# Substitutions in an antibody Fv against an archaeal DUF2325 protein

The target was a DUF2325 domain-containing protein from Archaea.

Target sequence: MKKAKFLKLRKKPKIAFIGGLDRLEQHYKEVSKSLGCELYYHNGKGKEDRIRKIVRKCDLVFCPVNINSHNACMTAKKICKKYNKPCIFLKSSSVSSFRRVLIHSILVRPTLP

Starting Fv, numbered sequentially along each chain: VH: QVQLVQSGAEVKKPGSSVKVSCKASGGTFDFRAISWVRQAPGQGLEWMGWILLETDFANYAQKFQGRVIITADESSNTAYMELNSLKSEDTAVYYCAKLQVLDDDDDIGDVNLALGIWGQGTMVTVSS VL: DIVLTQTPLSLPVSLGDQASISCRSSQSFVDSDGDTNVHWYLQKPGQSPKLLIYKVSNRASGVPDRFSGSGSGTDFTLKISRVEAEDLGVYFCSQVGQPLRYTFGAGTKLELK

Here is the predicted structure of the unmutated complex.
Amino acid sequence: MKKAKFLKLRKKPKIAFIGGLDRLEQHYKEVSKSLGCELYYHNGKGKEDRIRKIVRKCDLVFCPVNINSHNACMTAKKICKKYNKPCIFLKSSSVSSFRRVLIHSILVRPTLP
Amino acid sequence: QVQLVQSGAEVKKPGSSVKVSCKASGGTFDFRAISWVRQAPGQGLEWMGWILLETDFANYAQKFQGRVIITADESSNTAYMELNSLKSEDTAVYYCAKLQVLDDDDDIGDVNLALGIWGQGTMVTVSS
Amino acid sequence: DIVLTQTPLSLPVSLGDQASISCRSSQSFVDSDGDTNVHWYLQKPGQSPKLLIYKVSNRASGVPDRFSGSGSGTDFTLKISRVEAEDLGVYFCSQVGQPLRYTFGAGTKLELK
Repeated sequence: MKKAKFLKLRKKPKIAFIGGLDRLEQHYKEVSKSLGCELYYHNGKGKEDRIRKIVRKCDLVFCPVNINSHNACMTAKKICKKYNKPCIFLKSSSVSSFRRVLIHSILVRPTLP
Repeated sequence: QVQLVQSGAEVKKPGSSVKVSCKASGGTFDFRAISWVRQAPGQGLEWMGWILLETDFANYAQKFQGRVIITADESSNTAYMELNSLKSEDTAVYYCAKLQVLDDDDDIGDVNLALGIWGQGTMVTVSS
Repeated sequence: DIVLTQTPLSLPVSLGDQASISCRSSQSFVDSDGDTNVHWYLQKPGQSPKLLIYKVSNRASGVPDRFSGSGSGTDFTLKISRVEAEDLGVYFCSQVGQPLRYTFGAGTKLELK
């Protein structure tokens, strides 16, 4: 079996957040900025092409798992696998859950899929 | 076994600057963030800021904003803390510290942010 | 602007005594997943601080089981069931807040009567 590959971060990591809550978008962006990251948000609805463009330009992809975001997460997972991008599922869409997992992802080197 | 080795003690005049180094060695692994903490004689611990080595992103405690510059050299696993416009009250031991890597866990929410590894400290004395 | 209040600031003991140190936070540390980043450090005379207890109650590697941590909400306690000479020094509680900033209590000096 191959050894796990670790994520290499760029100087200003680009973060995709797919399937969150629109009312929290600015809060997701503020958390990302406080950790030196730039966030690209998409609520996960609509055409796959827009999600694909965001995922392709980003270093990490986050998607909260809940009933309303299930299709968005499955779409994001498929795209991340195609472009070899880390795709991290959050237990909730809360800003606190995102902050904690983002901190872990940049402080501890996550493995690539 | 990761070790943090700091530069030697320094004696400085008021108004000057000091730059302390912190080199990580041993271990093969994630050396992503270095925090700087100081301790004046007989006083408690005071967090100054941190830097992410890979991204070169630094964040500072409000008290030190504008006077401290934290930098890193990723290729040598070395972080630096520069404190400008030194005053007598800046006399302290300066520590670098980092997170200890967590054991494997299948729960994404289990994040330990404790400072598990500390350097030996660097005494900086500011006197006329 | 989180403040950690430790009591007592000085704790004189005899060897073999039980010792108890309190840390009170101005804000609750429990996040949406129940995790609490409240930690305890011991600084022995002439040495660097050393991590003793992490995340409220977990002993760091090599820490004897006579040390225990507990607490919830804003109130946290470190106990030493039987003080030994090597336990003398200054104990600091700490928390990690946004955006990944560390706060320390003023310290509690454990010393012989």

All structures and binding effects described here, however plausible, were computed rather than measured.

## 1. Heavy-chain D107Y

Heavy-chain D107, in CDR-H3, only grazed target K91. The predicted verdict on D107Y was neutral, and the starting design remained the baseline. The tyrosine lay against target H104, while heavy-chain R32 gained packing with target L9 and a backbone hydrogen bond with target L107. These additions brought no evident advantage.

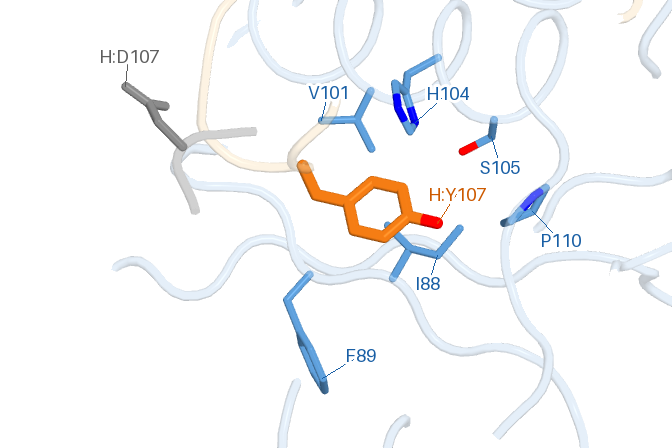
Heavy-chain D107Y, with the old binder laid onto the new pose, showing the old side chain in gray, the new in orange and target residues including V101, H104 and S105 in blue. Here and below, any dashes link polar atoms that lie close in one sampled model; only those that persist from model to model count as bonds in the text.

## 2. Heavy-chain F57L

Heavy-chain F57, in CDR-H2, rested on target S34, L35 and G36, where a helix gave way to a loop. Under F57L, predicted binding was far worse, and the baseline was kept. The mutant could not be placed reliably on the target. Since leucine is also hydrophobic, the site probably depended on the broad, flat face of the ring.

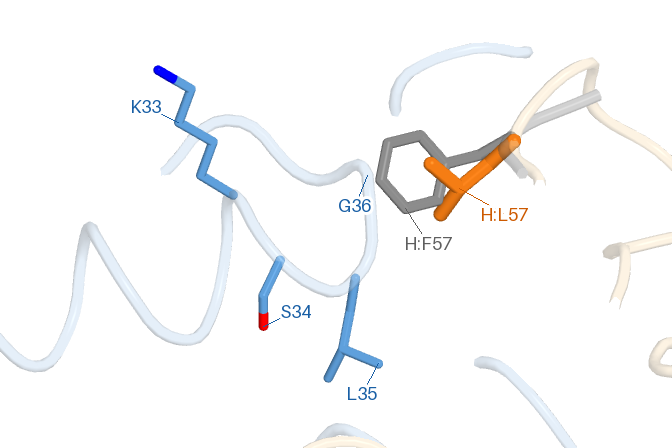
Heavy-chain F57L beside target K33, S34, L35 and G36.

## 3. Light-chain G97P

Light-chain G97, in CDR-L3, made marginal contact with target R99. G97P left modelled binding level with the baseline and was not retained. The proline had no lasting target contact, although heavy-chain E54 gained a hydrogen bond to the backbone of target L9. The loop apparently tolerated a more rigid residue.

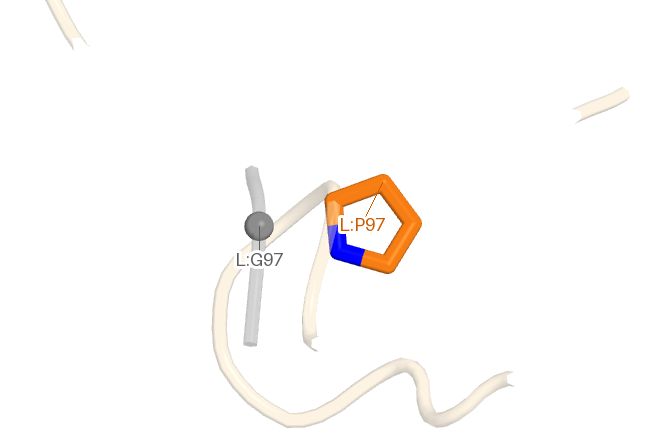
Light-chain G97P, with no target residue near enough to draw.

## 4. Heavy-chain R32F and F57T

Heavy-chain R32, in CDR-H1, lay against target L107, V108 and R109, despite sharing the last residue's positive charge. Heavy-chain F57 covered target S34 to G36. With R32F and F57T together, the interaction was predicted to be strongly disfavoured, and both were dropped. No dependable pose emerged. Given F57L, losing the ring at 57 may have sufficed, so the effect of R32F remained unknown.

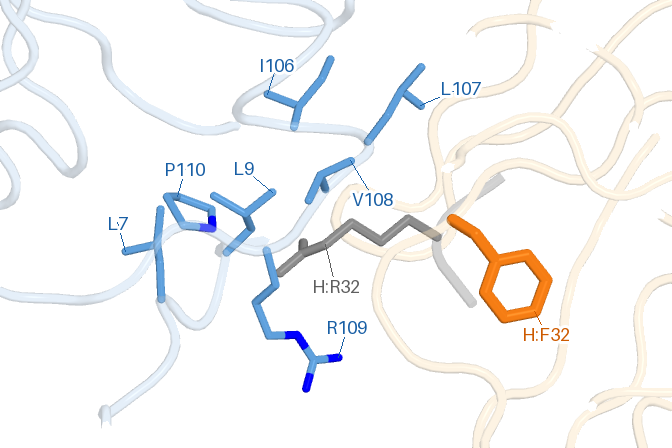
Heavy-chain R32F, laid onto the earlier design's pose, near target L9, L107, V108 and R109.

## 5. Heavy-chain D30F and D107N

Heavy-chain D30, in CDR-H1, brushed target L107 and V108, as heavy-chain D107 did target K91. D30F with D107N was classed as neutral for predicted affinity, and the baseline stood. The phenylalanine met target F6, and the asparagine still grazed target K91. Heavy-chain E54 engaged target L9, and heavy-chain E74 formed a salt bridge with target R109. The contacts did not explain why no benefit followed.

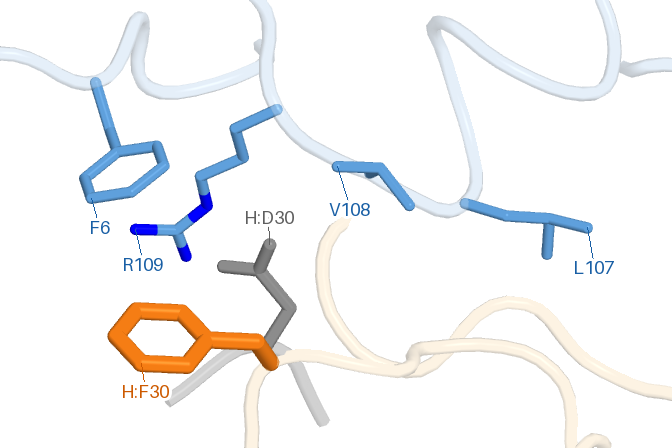
Heavy-chain D30F with target F6, L107, V108 and R109.

## 6. Heavy-chain V111I and light-chain L100A

Heavy-chain V111, in CDR-H3, leaned on target H104, while light-chain L100, in CDR-L3, skimmed target R99 and I103. The computed verdict on V111I with L100A was neutral, and neither was kept. The isoleucine reached target R100 as well as H104, and the alanine lightly touched target L107. Heavy-chain W50 and L52 also closed against that leucine. Repacking may have offset the trimmed side chain.

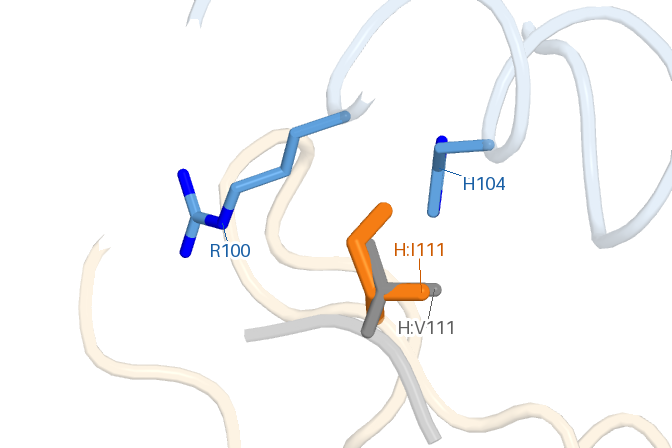
Heavy-chain V111I with target R100 and H104.

## 7. Heavy-chain L113F

Heavy-chain L113, in CDR-H3, sat just within reach of I103 and L107 on a target helix. L113F lowered predicted binding relative to the baseline and was discarded. Without a reliable pose, the cause could only be inferred: the rigid ring may have crowded the helix or disturbed its own loop.

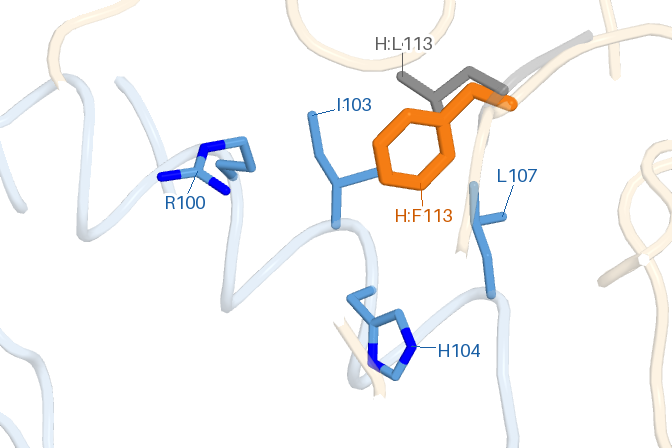
Heavy-chain L113F, laid onto the earlier design's pose, near target R100, I103, H104 and L107.

## 8. Light-chain D35R and G97P

Light-chain D35, in CDR-L1, formed a salt bridge with target R100, and light-chain G97 grazed target R99. In the mutant carrying D35R and G97P, the modelled interaction was essentially unaffected, so the baseline stayed. The new arginine put a positive charge near target R100, the proline held no steady contact, and light-chain L100 settled against target I103. The salt bridge probably contributed little, as is common for ion pairs exposed to water, though the new packing might have compensated.

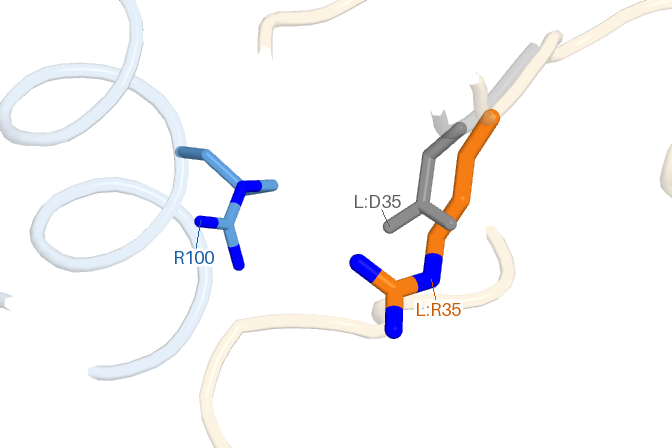
Light-chain D35R beside target R100.

## 9. Heavy-chain N59D and G109S

Heavy-chain N59, in CDR-H2, and G109, in CDR-H3, made glancing contacts with target S34 and R100, respectively. N59D with G109S was predicted to be affinity-neutral and was not carried forward. The aspartate found no stable partner, the serine still skimmed target R100, and heavy-chain V101 met target V108. Both substituted positions seemed peripheral.

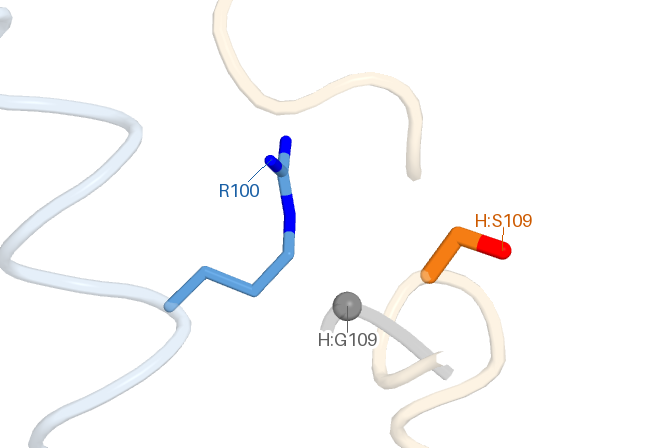
Heavy-chain G109S beside target R100.

## 10. Heavy-chain A33V and light-chain P99N

Heavy-chain A33, in CDR-H1, scarcely reached target L107, while light-chain P99, in CDR-L3, rested on target S34. The predicted verdict on A33V with P99N was a gain, and this mutant became the baseline.

The valine packed against target L107, whereas the asparagine made no persistent contact. The pose shifted, bringing heavy-chain R32 and E54 onto target L9 and heavy-chain L52 onto target L107. Heavy-chain W50, L99 and V111 lost their packing with target L35, L107 and H104, respectively. Better hydrophobic contact from the valine was a plausible cause, but the two substitutions were not tested separately.

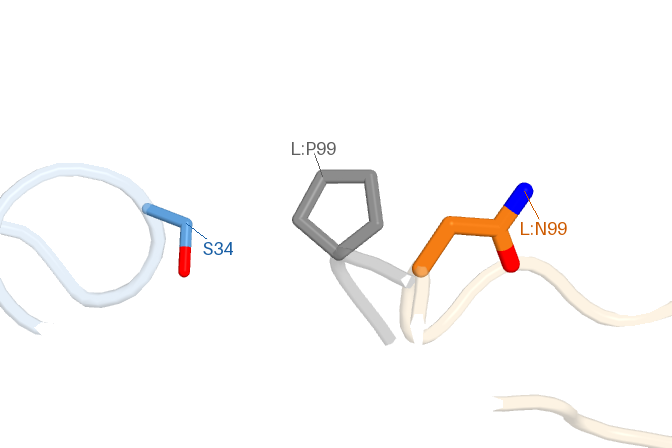
Light-chain P99N beside target S34.

## 11. Heavy-chain D103L and D105L

In CDR-H3, heavy-chain D103 lightly touched target R109, and heavy-chain D105 had no regular target partner. Under D103L and D105L, computed binding was worse, and the pair was rejected. Neither leucine held a target contact. Heavy-chain R32 gained a hydrogen bond to the backbone of target V108 and heavy-chain E74 a salt bridge with target R109, but light-chain D33 lost its packing with target S96. Removing two acids may have weakened attraction to this basic target while leaving hydrophobic groups exposed.

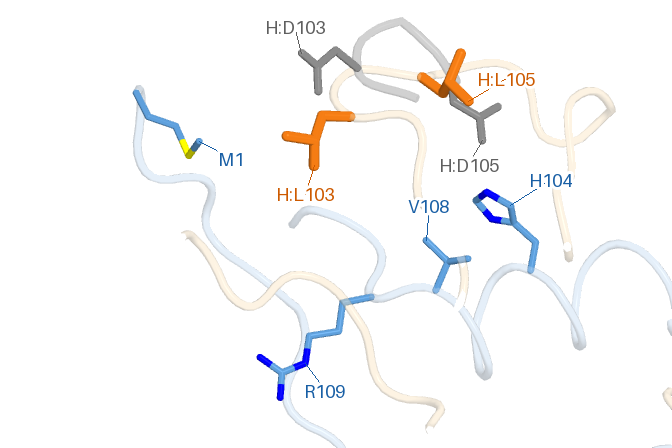
Heavy-chain D103L and D105L with target M1, H104, V108 and R109.

## 12. Heavy-chain E54W and light-chain D35E

Heavy-chain E54, in CDR-H2, lay against target L9, and light-chain D35 paired with target R100. E54W with D35E sent predicted binding far below the baseline, and neither was kept. No trustworthy pose was obtained. Because light-chain position 35 had earlier tolerated even charge reversal, the bulky tryptophan was the likelier cause, although it was not tested alone.

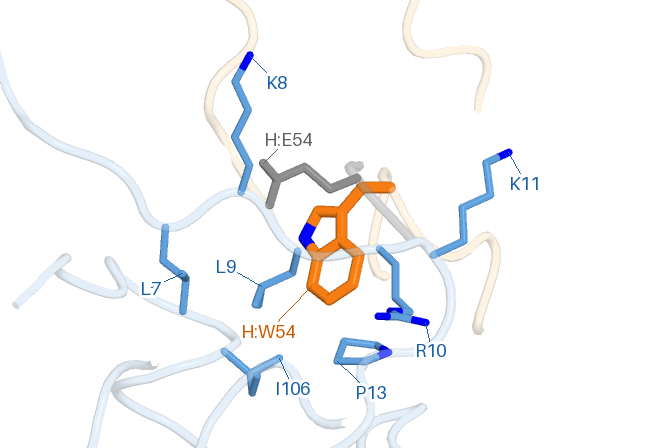
Heavy-chain E54W near target L7 to K11, P13 and I106.

## 13. Heavy-chain L102F

Heavy-chain L102, in CDR-H3, hydrogen-bonded through its backbone to target R109. In the L102F mutant, the interaction was expected to be about unchanged, and the baseline held. The phenylalanine kept no consistent target contact, suggesting that the hydrogen bond was dispensable.

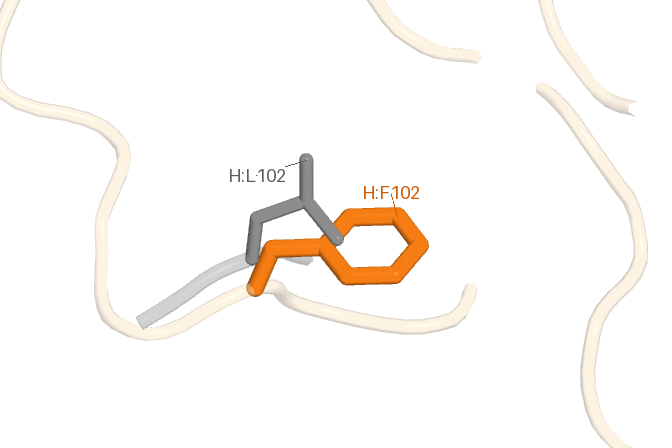
Heavy-chain L102F, with no target residue near enough to draw.

## 14. Heavy-chain V33I

Heavy-chain V33 packed against target L107 in the baseline. V33I was predicted to be strongly affinity-enhancing and was adopted. The isoleucine kept the same partner, but the pose shifted again. The backbones of heavy-chain F29 and D30 hydrogen-bonded to target R109, and heavy-chain F31 met target V108. Heavy-chain L52, T55 and V111 gave up packing with target L107, K11 and R100, respectively. One added carbon probably improved the fit against the leucine and seated CDR-H1 along the adjoining target loop.

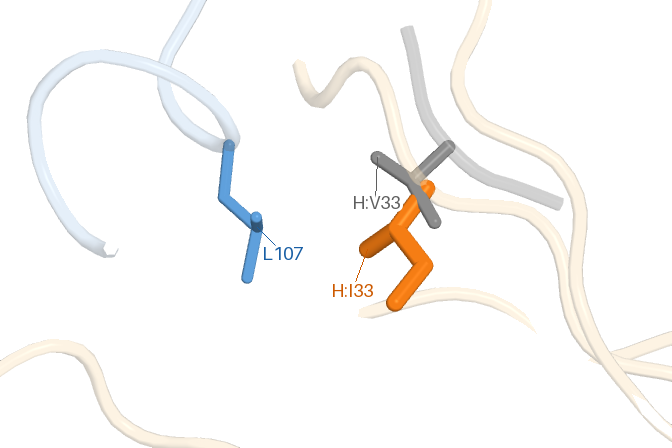
Heavy-chain V33I beside target L107.

## What the predictions favoured

The best design was mutant 14, which carried heavy-chain A33I and light-chain P99N relative to the start. It was predicted to bind far better than the starting Fv, with a confidently modelled interface.

Final sequence: VH: QVQLVQSGAEVKKPGSSVKVSCKASGGTFDFRIISWVRQAPGQGLEWMGWILLETDFANYAQKFQGRVIITADESSNTAYMELNSLKSEDTAVYYCAKLQVLDDDDDIGDVNLALGIWGQGTMVTVSS VL: DIVLTQTPLSLPVSLGDQASISCRSSQSFVDSDGDTNVHWYLQKPGQSPKLLIYKVSNRASGVPDRFSGSGSGTDFTLKISRVEAEDLGVYFCSQVGQNLRYTFGAGTKLELK

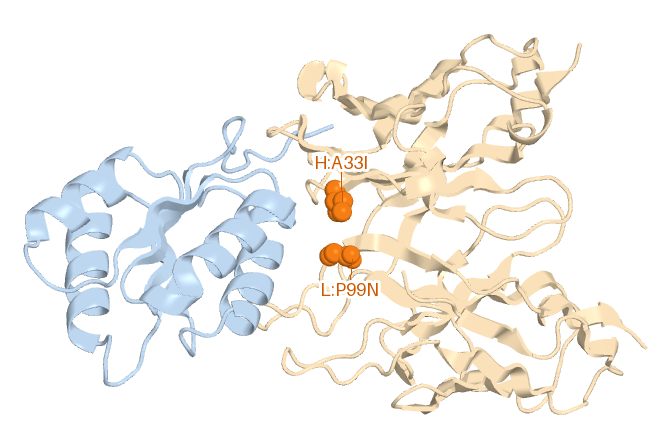
The final complex, with the target in pale blue, the binder in pale orange and side chains differing from the start as orange spheres.

The predictions favoured a close fit around target L107 to R109. The clearest preference was for a branched hydrophobic side chain at heavy-chain 33, with isoleucine well ahead of valine. Beside it, the CDR-H1 backbone bonded to target R109, and heavy-chain R32 hydrogen-bonded to the backbone of target L7, S105, I106, L107 and V108, which suggested keeping that arginine.

In CDR-H2, they favoured the aromatic ring of heavy-chain F57 over target S34 to G36, and probably glutamate at heavy-chain 54, which finally engaged target K8, L9 and R109. Hydrophobic heavy-chain I108 and V111 and light-chain L100 lined the target helix from V101 to L107, while polar light-chain D33 and Q98 bonded to target S96 and R99. The initial salt bridges to target R100 were absent from the final interface.

The changes to avoid were smaller non-aromatic residues at heavy-chain 57, phenylalanine at heavy-chain 113, paired leucines in place of heavy-chain D103 and D105, and probably tryptophan at heavy-chain 54. Extra contacts elsewhere often left predicted binding unchanged, so where a side chain fitted appeared to matter more than how much it touched.